# A minibinder against the glycerol uptake operon antiterminator regulatory protein

Target sequence: MDMQTILKTNPVIAATEQDRLGEAMVSRACAILLMYGKLTKLMEEAETIRQSSKPIFLHTDLMNGLSNDKEAFRFLSTYIQPTGIVTTKGPMIRAAKKEGMLTIQRVFLIDSTSLTTTIKNVLENQPDAIEIMPGIAPSIISYIKEHLSQPIILGGLIWNMEQVNEALKSGADAVSLSKSEMWNHMTV

Starting binder, 65 residues: MSILEKARKIVKLVREGDNEKLLKIFRSLYYQIEGDEELFNDFNEFFSFDGEDFDKYMDKYEASQ

Co-folded model of the target and the binder:
Amino acid sequence: MDMQTILKTNPVIAATEQDRLGEAMVSRACAILLMYGKLTKLMEEAETIRQSSKPIFLHTDLMNGLSNDKEAFRFLSTYIQPTGIVTTKGPMIRAAKKEGMLTIQRVFLIDSTSLTTTIKNVLENQPDAIEIMPGIAPSIISYIKEHLSQPIILGGLIWNMEQVNEALKSGADAVSLSKSEMWNHMTV
Amino acid sequence: MSILEKARKIVKLVREGDNEKLLKIFRSLYYQIEGDEELFNDFNEFFSFDGEDFDKYMDKYEASQ
Repeated sequence: MDMQTILKTNPVIAATEQDRLGEAMVSRACAILLMYGKLTKLMEEAETIRQSSKPIFLHTDLMNGLSNDKEAFRFLSTYIQPTGIVTTKGPMIRAAKKEGMLTIQRVFLIDSTSLTTTIKNVLENQPDAIEIMPGIAPSIISYIKEHLSQPIILGGLIWNMEQVNEALKSGADAVSLSKSEMWNHMTV
Repeated sequence: MSILEKARKIVKLVREGDNEKLLKIFRSLYYQIEGDEELFNDFNEFFSFDGEDFDKYMDKYEASQ
């Protein structure tokens, strides 16, 4: 299963903490992004994660108790078996790919310098998708797509369906949302 | 303007739909915190939620300072 196939089922990703995993799993979202959590609770949820038909991504930068290194990714691929990971750390993208996990690189686009650096790092690290924050400036998407071929996810500070629709109209392949009532809206 | 004041202003501007002013404050905040990895991780965490949940986590963050 690849990122483009996942995102085409519904361009909405449910971003959530561990307490709402069950709600996200029964939603219409194409995938789940676990934004916060504890390693101990992750172990309790491991069987649920392994058996989920909905793709689950872990934000490893924000998982309490988990190092963001090669051995941690081997632990994840062996015992938790998520669909993939999200990280802001470019070198960790390559480590996670070696473990057979899908990869989403989260980037903050602040100015033209950060954009240039981001494009270089993405070309070097080859994530399977890019999550751009904040999600409220979708005009940059067309420029990024001129330089990069990865699917683009917009996330952060998105509060209503008007913002979702604007992001998709501007060329985003999906949006990441933490507002659960929006997880069940179909955009197609 | 302090880091926390800028973060609260960003949330307010998201609700008001003033994206240009929001992006100016967001950029200013980025430059104020870019050299502090722990502060950057805190804002990475906070920006993972939509605006209604963001106020809740901002209040929690302030209480922990």

The site on the antiterminator combines a nonpolar surface (F108, I110, P134, I136, L157, W159) with polar groups at R106 and S178, and M35 and Y36 nearby. The binder meets it with three of its four helices and the loop after helix 3. All structures and binding effects here are model predictions, and experiments might show otherwise. Each round modifies the parent sequence, meaning the best design so far.

## The contacts with target W159 and I110

Round 1 makes V14M/Y30V/G51F. In the parent sequence, V14 rests against target L157 and W159, Y30 lies on target I110, and G51 grazes target W159. The variant seems, in prediction, to bind less strongly and is dropped. It takes up no reliable position on the target, so contacts cannot explain the loss.

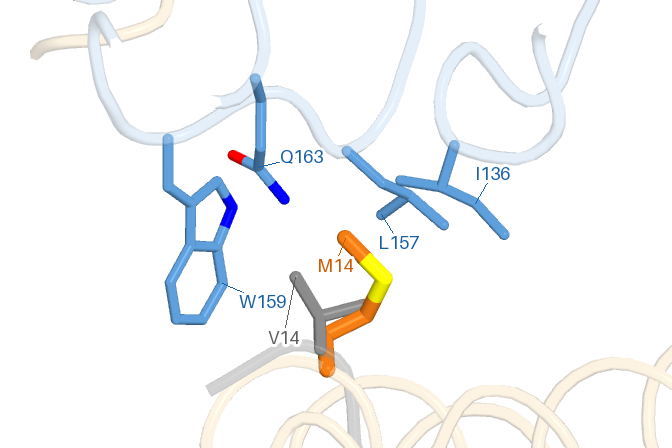
V14M, laid onto the parent's pose near target L157 and W159, with the old side chain gray, the new one orange and target residues blue. These views use one predicted model apiece and draw its polar contacts as dashes; some don't hold up in repeat predictions, and the text doesn't count them.

## Helix 3 and the polar patch

Round 2 makes N44D. Binder N44 hydrogen-bonds to target R106 and leans on target F108. Modelled in complex, the variant is seemingly a stronger binder, and it becomes the parent sequence. D44 keeps the F108 contact, forms a salt bridge with R106 and hydrogen-bonds to target H59. A carboxylate of nearly the amide's shape probably gains enough from the arginine to outweigh repulsion from nearby target D61.

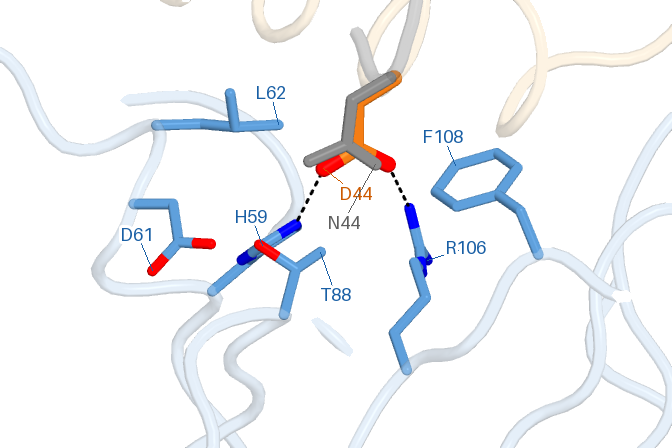
N44D among target H59, D61, R106 and F108.

Round 3 makes E37K, reversing a charge that pairs with target K89. The predicted effect on binding is no appreciable change, and the parent sequence stays. K37 finds no lasting partner. The lost salt bridge apparently contributes little, as is common for ion pairs exposed to water.

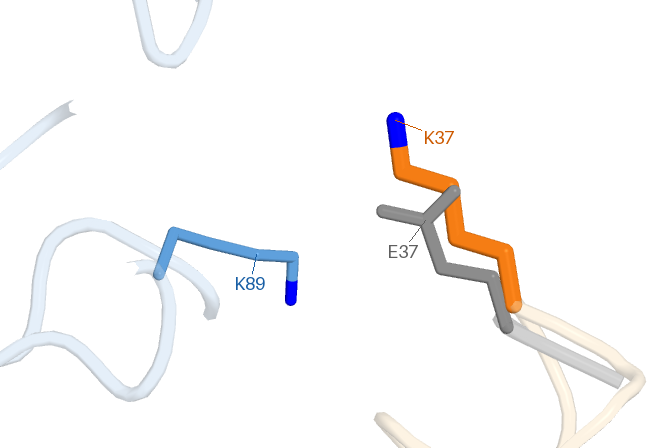
E37K beside target K89.

## The nonpolar face and the periphery

Round 4 makes F26L/G35S/E52M. Binder F26 sits among target F108, I110, P134 and L157, while binder G35 has no steady partner and E52 skims target W159. Built from the parent sequence, the variant is predicted to be the weaker binder and is set aside. M52 settles on W159, but L26 only brushes the target. Leucine may fill this space too poorly, though its effect is not isolated.

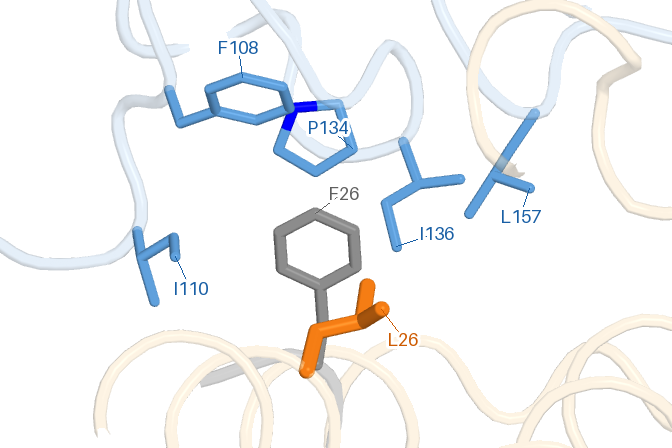
F26L with target F108, I110, P134 and L157.

Round 5 makes K60N, at a helix 4 position with no persistent target contact. The replacement leaves predicted binding about where it was and is not kept. N60 also lacks a partner, which probably explains the indifference.

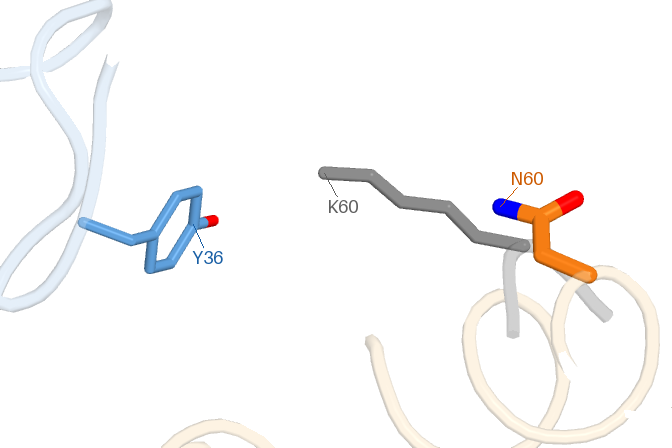
K60N, shown with target Y36.

Round 6 makes F26Y/D44S/D50F. Binder F26 occupies the nonpolar face, D44 pairs with target R106, and the backbone of D50 hydrogen-bonds to target S178. Predicted binding afterward is greatly reduced, so the parent sequence stands. No dependable complex emerges, and this round alone cannot apportion the loss.

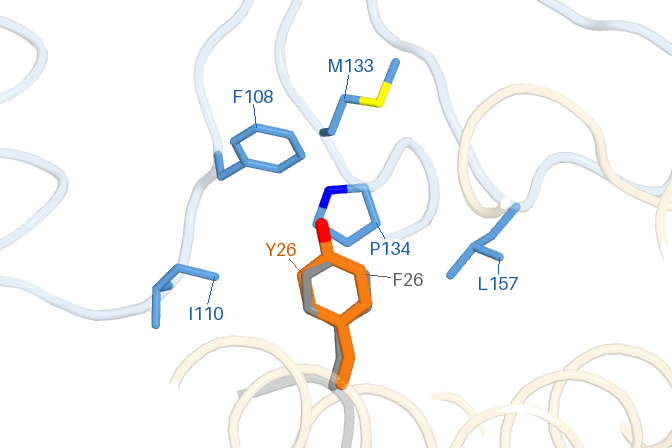
F26Y with target F108, I110, M133 and P134.

## Around target R106

Round 7 makes E37W/S48Y/E52Y. Binder E37 pairs with target K89, S48 touches target M35 and hydrogen-bonds to target R106, and E52 grazes target W159. It seems from the prediction that this variant binds less strongly, and it is discarded. W37 meets target D61, and Y52 skims target K179. Y48 reaches target A15, M35, M133 and S176 and hydrogen-bonds to target R106 and E131. These richer contacts do not explain the loss, although fitting a large ring into a serine's space may carry a cost.

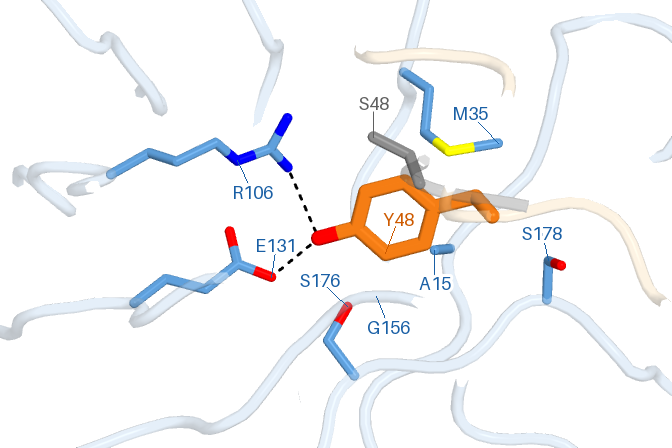
S48Y among target A15, M35, R106, E131 and S176.

Round 8 makes D44S alone, at the residue that engages target H59, R106 and F108. The modelled variant is seemingly a far weaker binder and is not carried forward. Its placement on the target is uncertain. Serine is uncharged and shorter than either aspartate or asparagine, so it probably cannot engage R106 as they do. This replacement could by itself account for round 6.

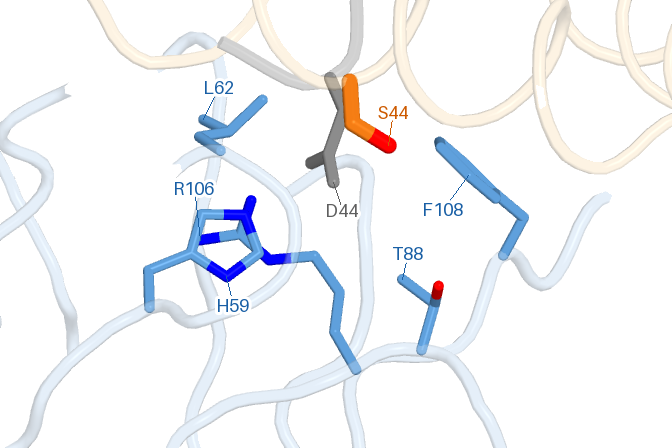
D44S with target H59, R106 and F108.

Round 9 makes F40L/D44Y/D50N. Binder F40 lies against target T88 and F108, D44 pairs with target R106, and D50 bonds through its backbone to target S178. The computed verdict is a large loss of binding, and the parent sequence remains. There is no trustworthy pose to inspect, but round 8 makes removal of D44 the leading suspect.

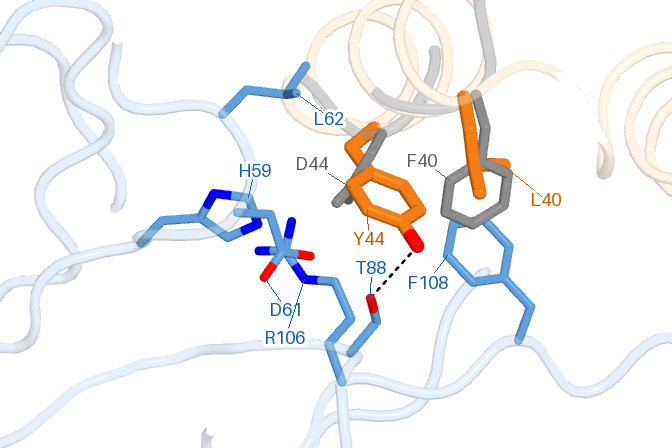
D44Y and F40L near target H59, T88, R106 and F108.

## Helices 1 and 2 and their neighbours

Round 10 makes R15K/Y30F/Y57G. Binder R15 lies on target W159, Y30 covers target F108 and I110, and Y57 has no regular contact. The resulting variant is predicted to bind neither more nor less strongly, and is not adopted. K15 and F30 retain their predecessors' partners, suggesting that neither the guanidinium nor the hydroxyl is essential.

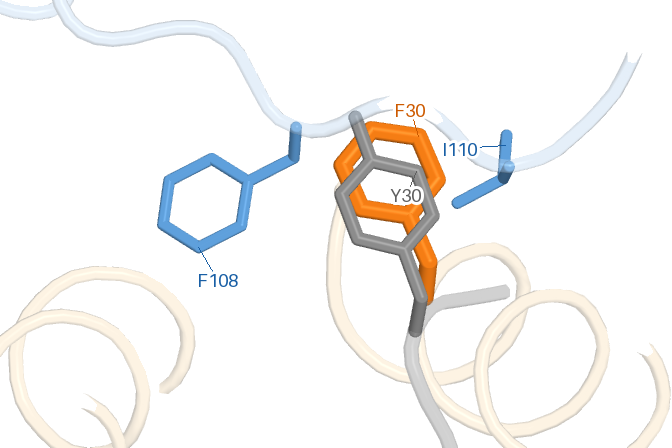
Y30F against target F108 and I110.

Round 11 makes V14S/Y30F. Binder V14 touches target L157 and W159, and Y30 touches target F108 and I110. The pair improves predicted binding and enters the parent sequence. Both positions keep their partners, and S14 adds a hydrogen bond to W159, whose indole has a polar NH as well as a flat nonpolar face. That bond is a plausible source of the gain, since Y30F was part of the neutral round 10, but V14S is not tested alone.

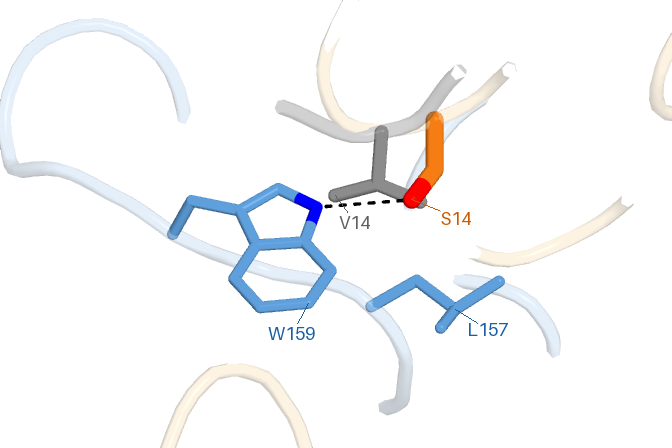
V14S beside target L157 and W159.

Round 12 makes F26S/F30Y/F47Y. Binder F26 contacts target F108 and P134, F30 contacts target F108 and I110, and F47 rests on target L157. Binding after these replacements is tentatively predicted to fall, and none is kept. Y47 spreads over F108, P134 and L157, but S26 merely grazes I110, and Y30 loses F108. As in round 4, the missing ring at position 26 may be responsible.

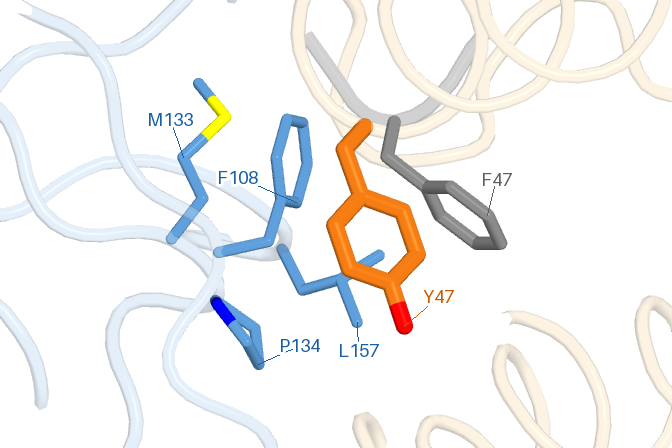
F47Y among target F108, M133, P134 and L157.

Round 13 makes Y31F/D44A. Binder Y31 touches target I110 and hydrogen-bonds to target D111, while D44 bonds to target H59 and R106. The modelled variant seems to bind far less strongly, leaving the parent sequence in place. No convincing binding mode appears. Both replacements remove polar groups, and the earlier results at position 44 point to the carboxylate.

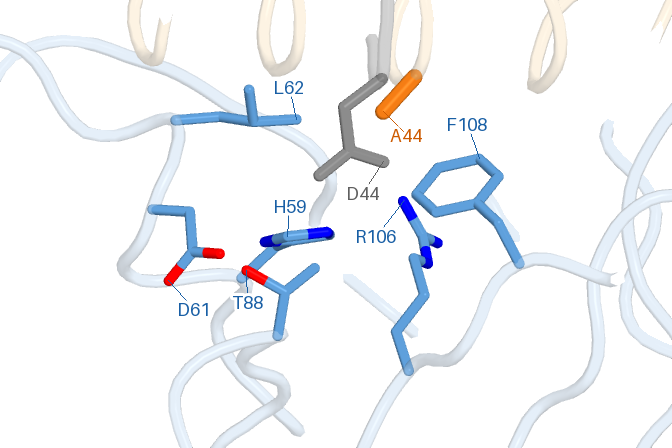
D44A with target H59, D61, R106 and F108.

## The loop after helix 3

Round 14 makes R15K/E45L/D50Q. Binder R15 lies on target W159 and E45 on target Y36, while D50 hydrogen-bonds to the target backbone at L157, I158 and S178. In the modelled complex the variant is seemingly a stronger binder, and it becomes the parent sequence. K15 stays on W159, and L45 nestles among target M35, Y36 and L62. Q50 gives up those bonds to the target backbone but lies against L157 and W159 and still hydrogen-bonds to S178. Leucine plausibly suits its nonpolar neighbours better than glutamate does, though the credit cannot be divided.

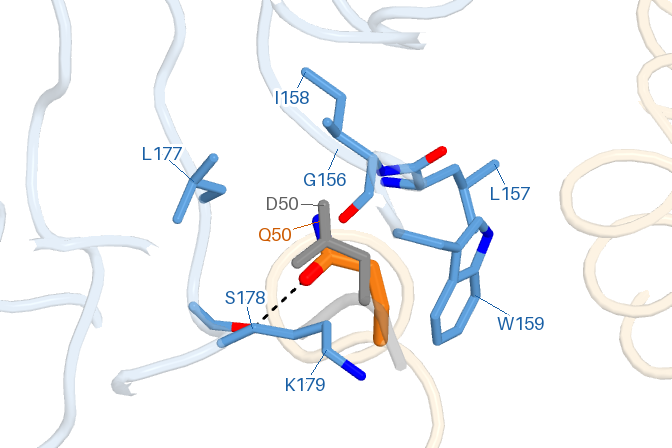
D50Q near target L157, W159, S178 and K179.

Round 15 makes L22A/F49L/F54Q. Binder L22 touches target I136, F49 lies over target T16, E17 and M35, and F54 has no stable contact. The prediction for binding is a gain, and all three replacements are kept. A22 scarcely reaches I136, L49 retains only M35, and Q54 meets target W159. Binder Q50 also gains a hydrogen bond to the backbone of target K179. Smaller side chains may let the loop seat better, but no single replacement is isolated.

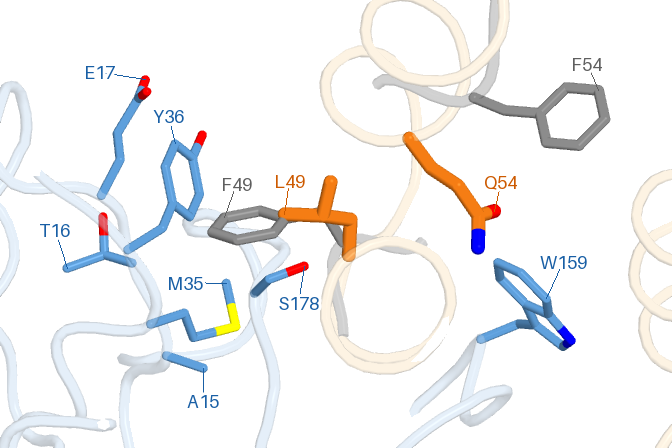
F49L and F54Q with target T16, E17, M35 and W159.

## The interface as a whole

The best design carries V14S/R15K/L22A/Y30F/N44D/E45L/F49L/D50Q/F54Q. It is predicted to bind far better than the start, through a confidently modelled interface.

Final sequence: MSILEKARKIVKLSKEGDNEKALKIFRSLFYQIEGDEELFNDFDLFFSLQGEDQDKYMDKYEASQ

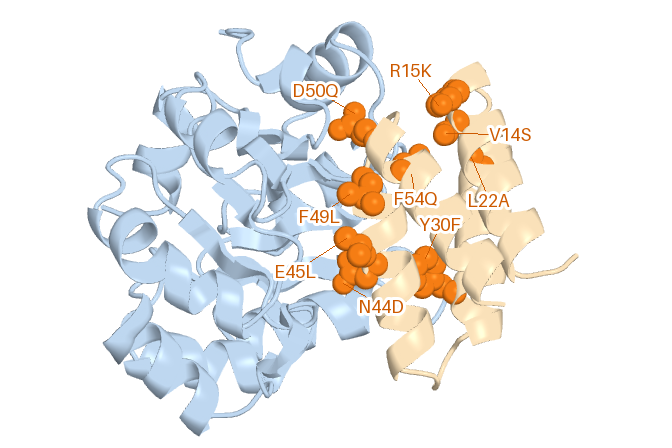
The final complex, with the target pale blue, the binder pale orange and side chains that differ from the start as orange spheres.

The predictions most clearly favor aspartate at binder position 44, facing target R106 and H59. Asparagine serves less well, and every variant with serine, alanine or tyrosine there fares far worse.

The other preferences rest on combined replacements and are less certain. The predictions favor phenylalanine at binder position 26 and an aromatic ring at 30, on the surface formed by target F108, I110 and P134. They favor leucine at 45 against target M35, Y36 and L62, a small hydrogen-bonding residue at 14 beside target W159, and glutamine at 50 along target S178 and K179. Binder positions 22, 49 and 54 accept smaller side chains, and the charges tried at 37 and 60 matter little. The predictions argue against removing the carboxylate at 44 and, more tentatively, against shrinking 26 or placing a bulky ring at 48, even when it adds contacts.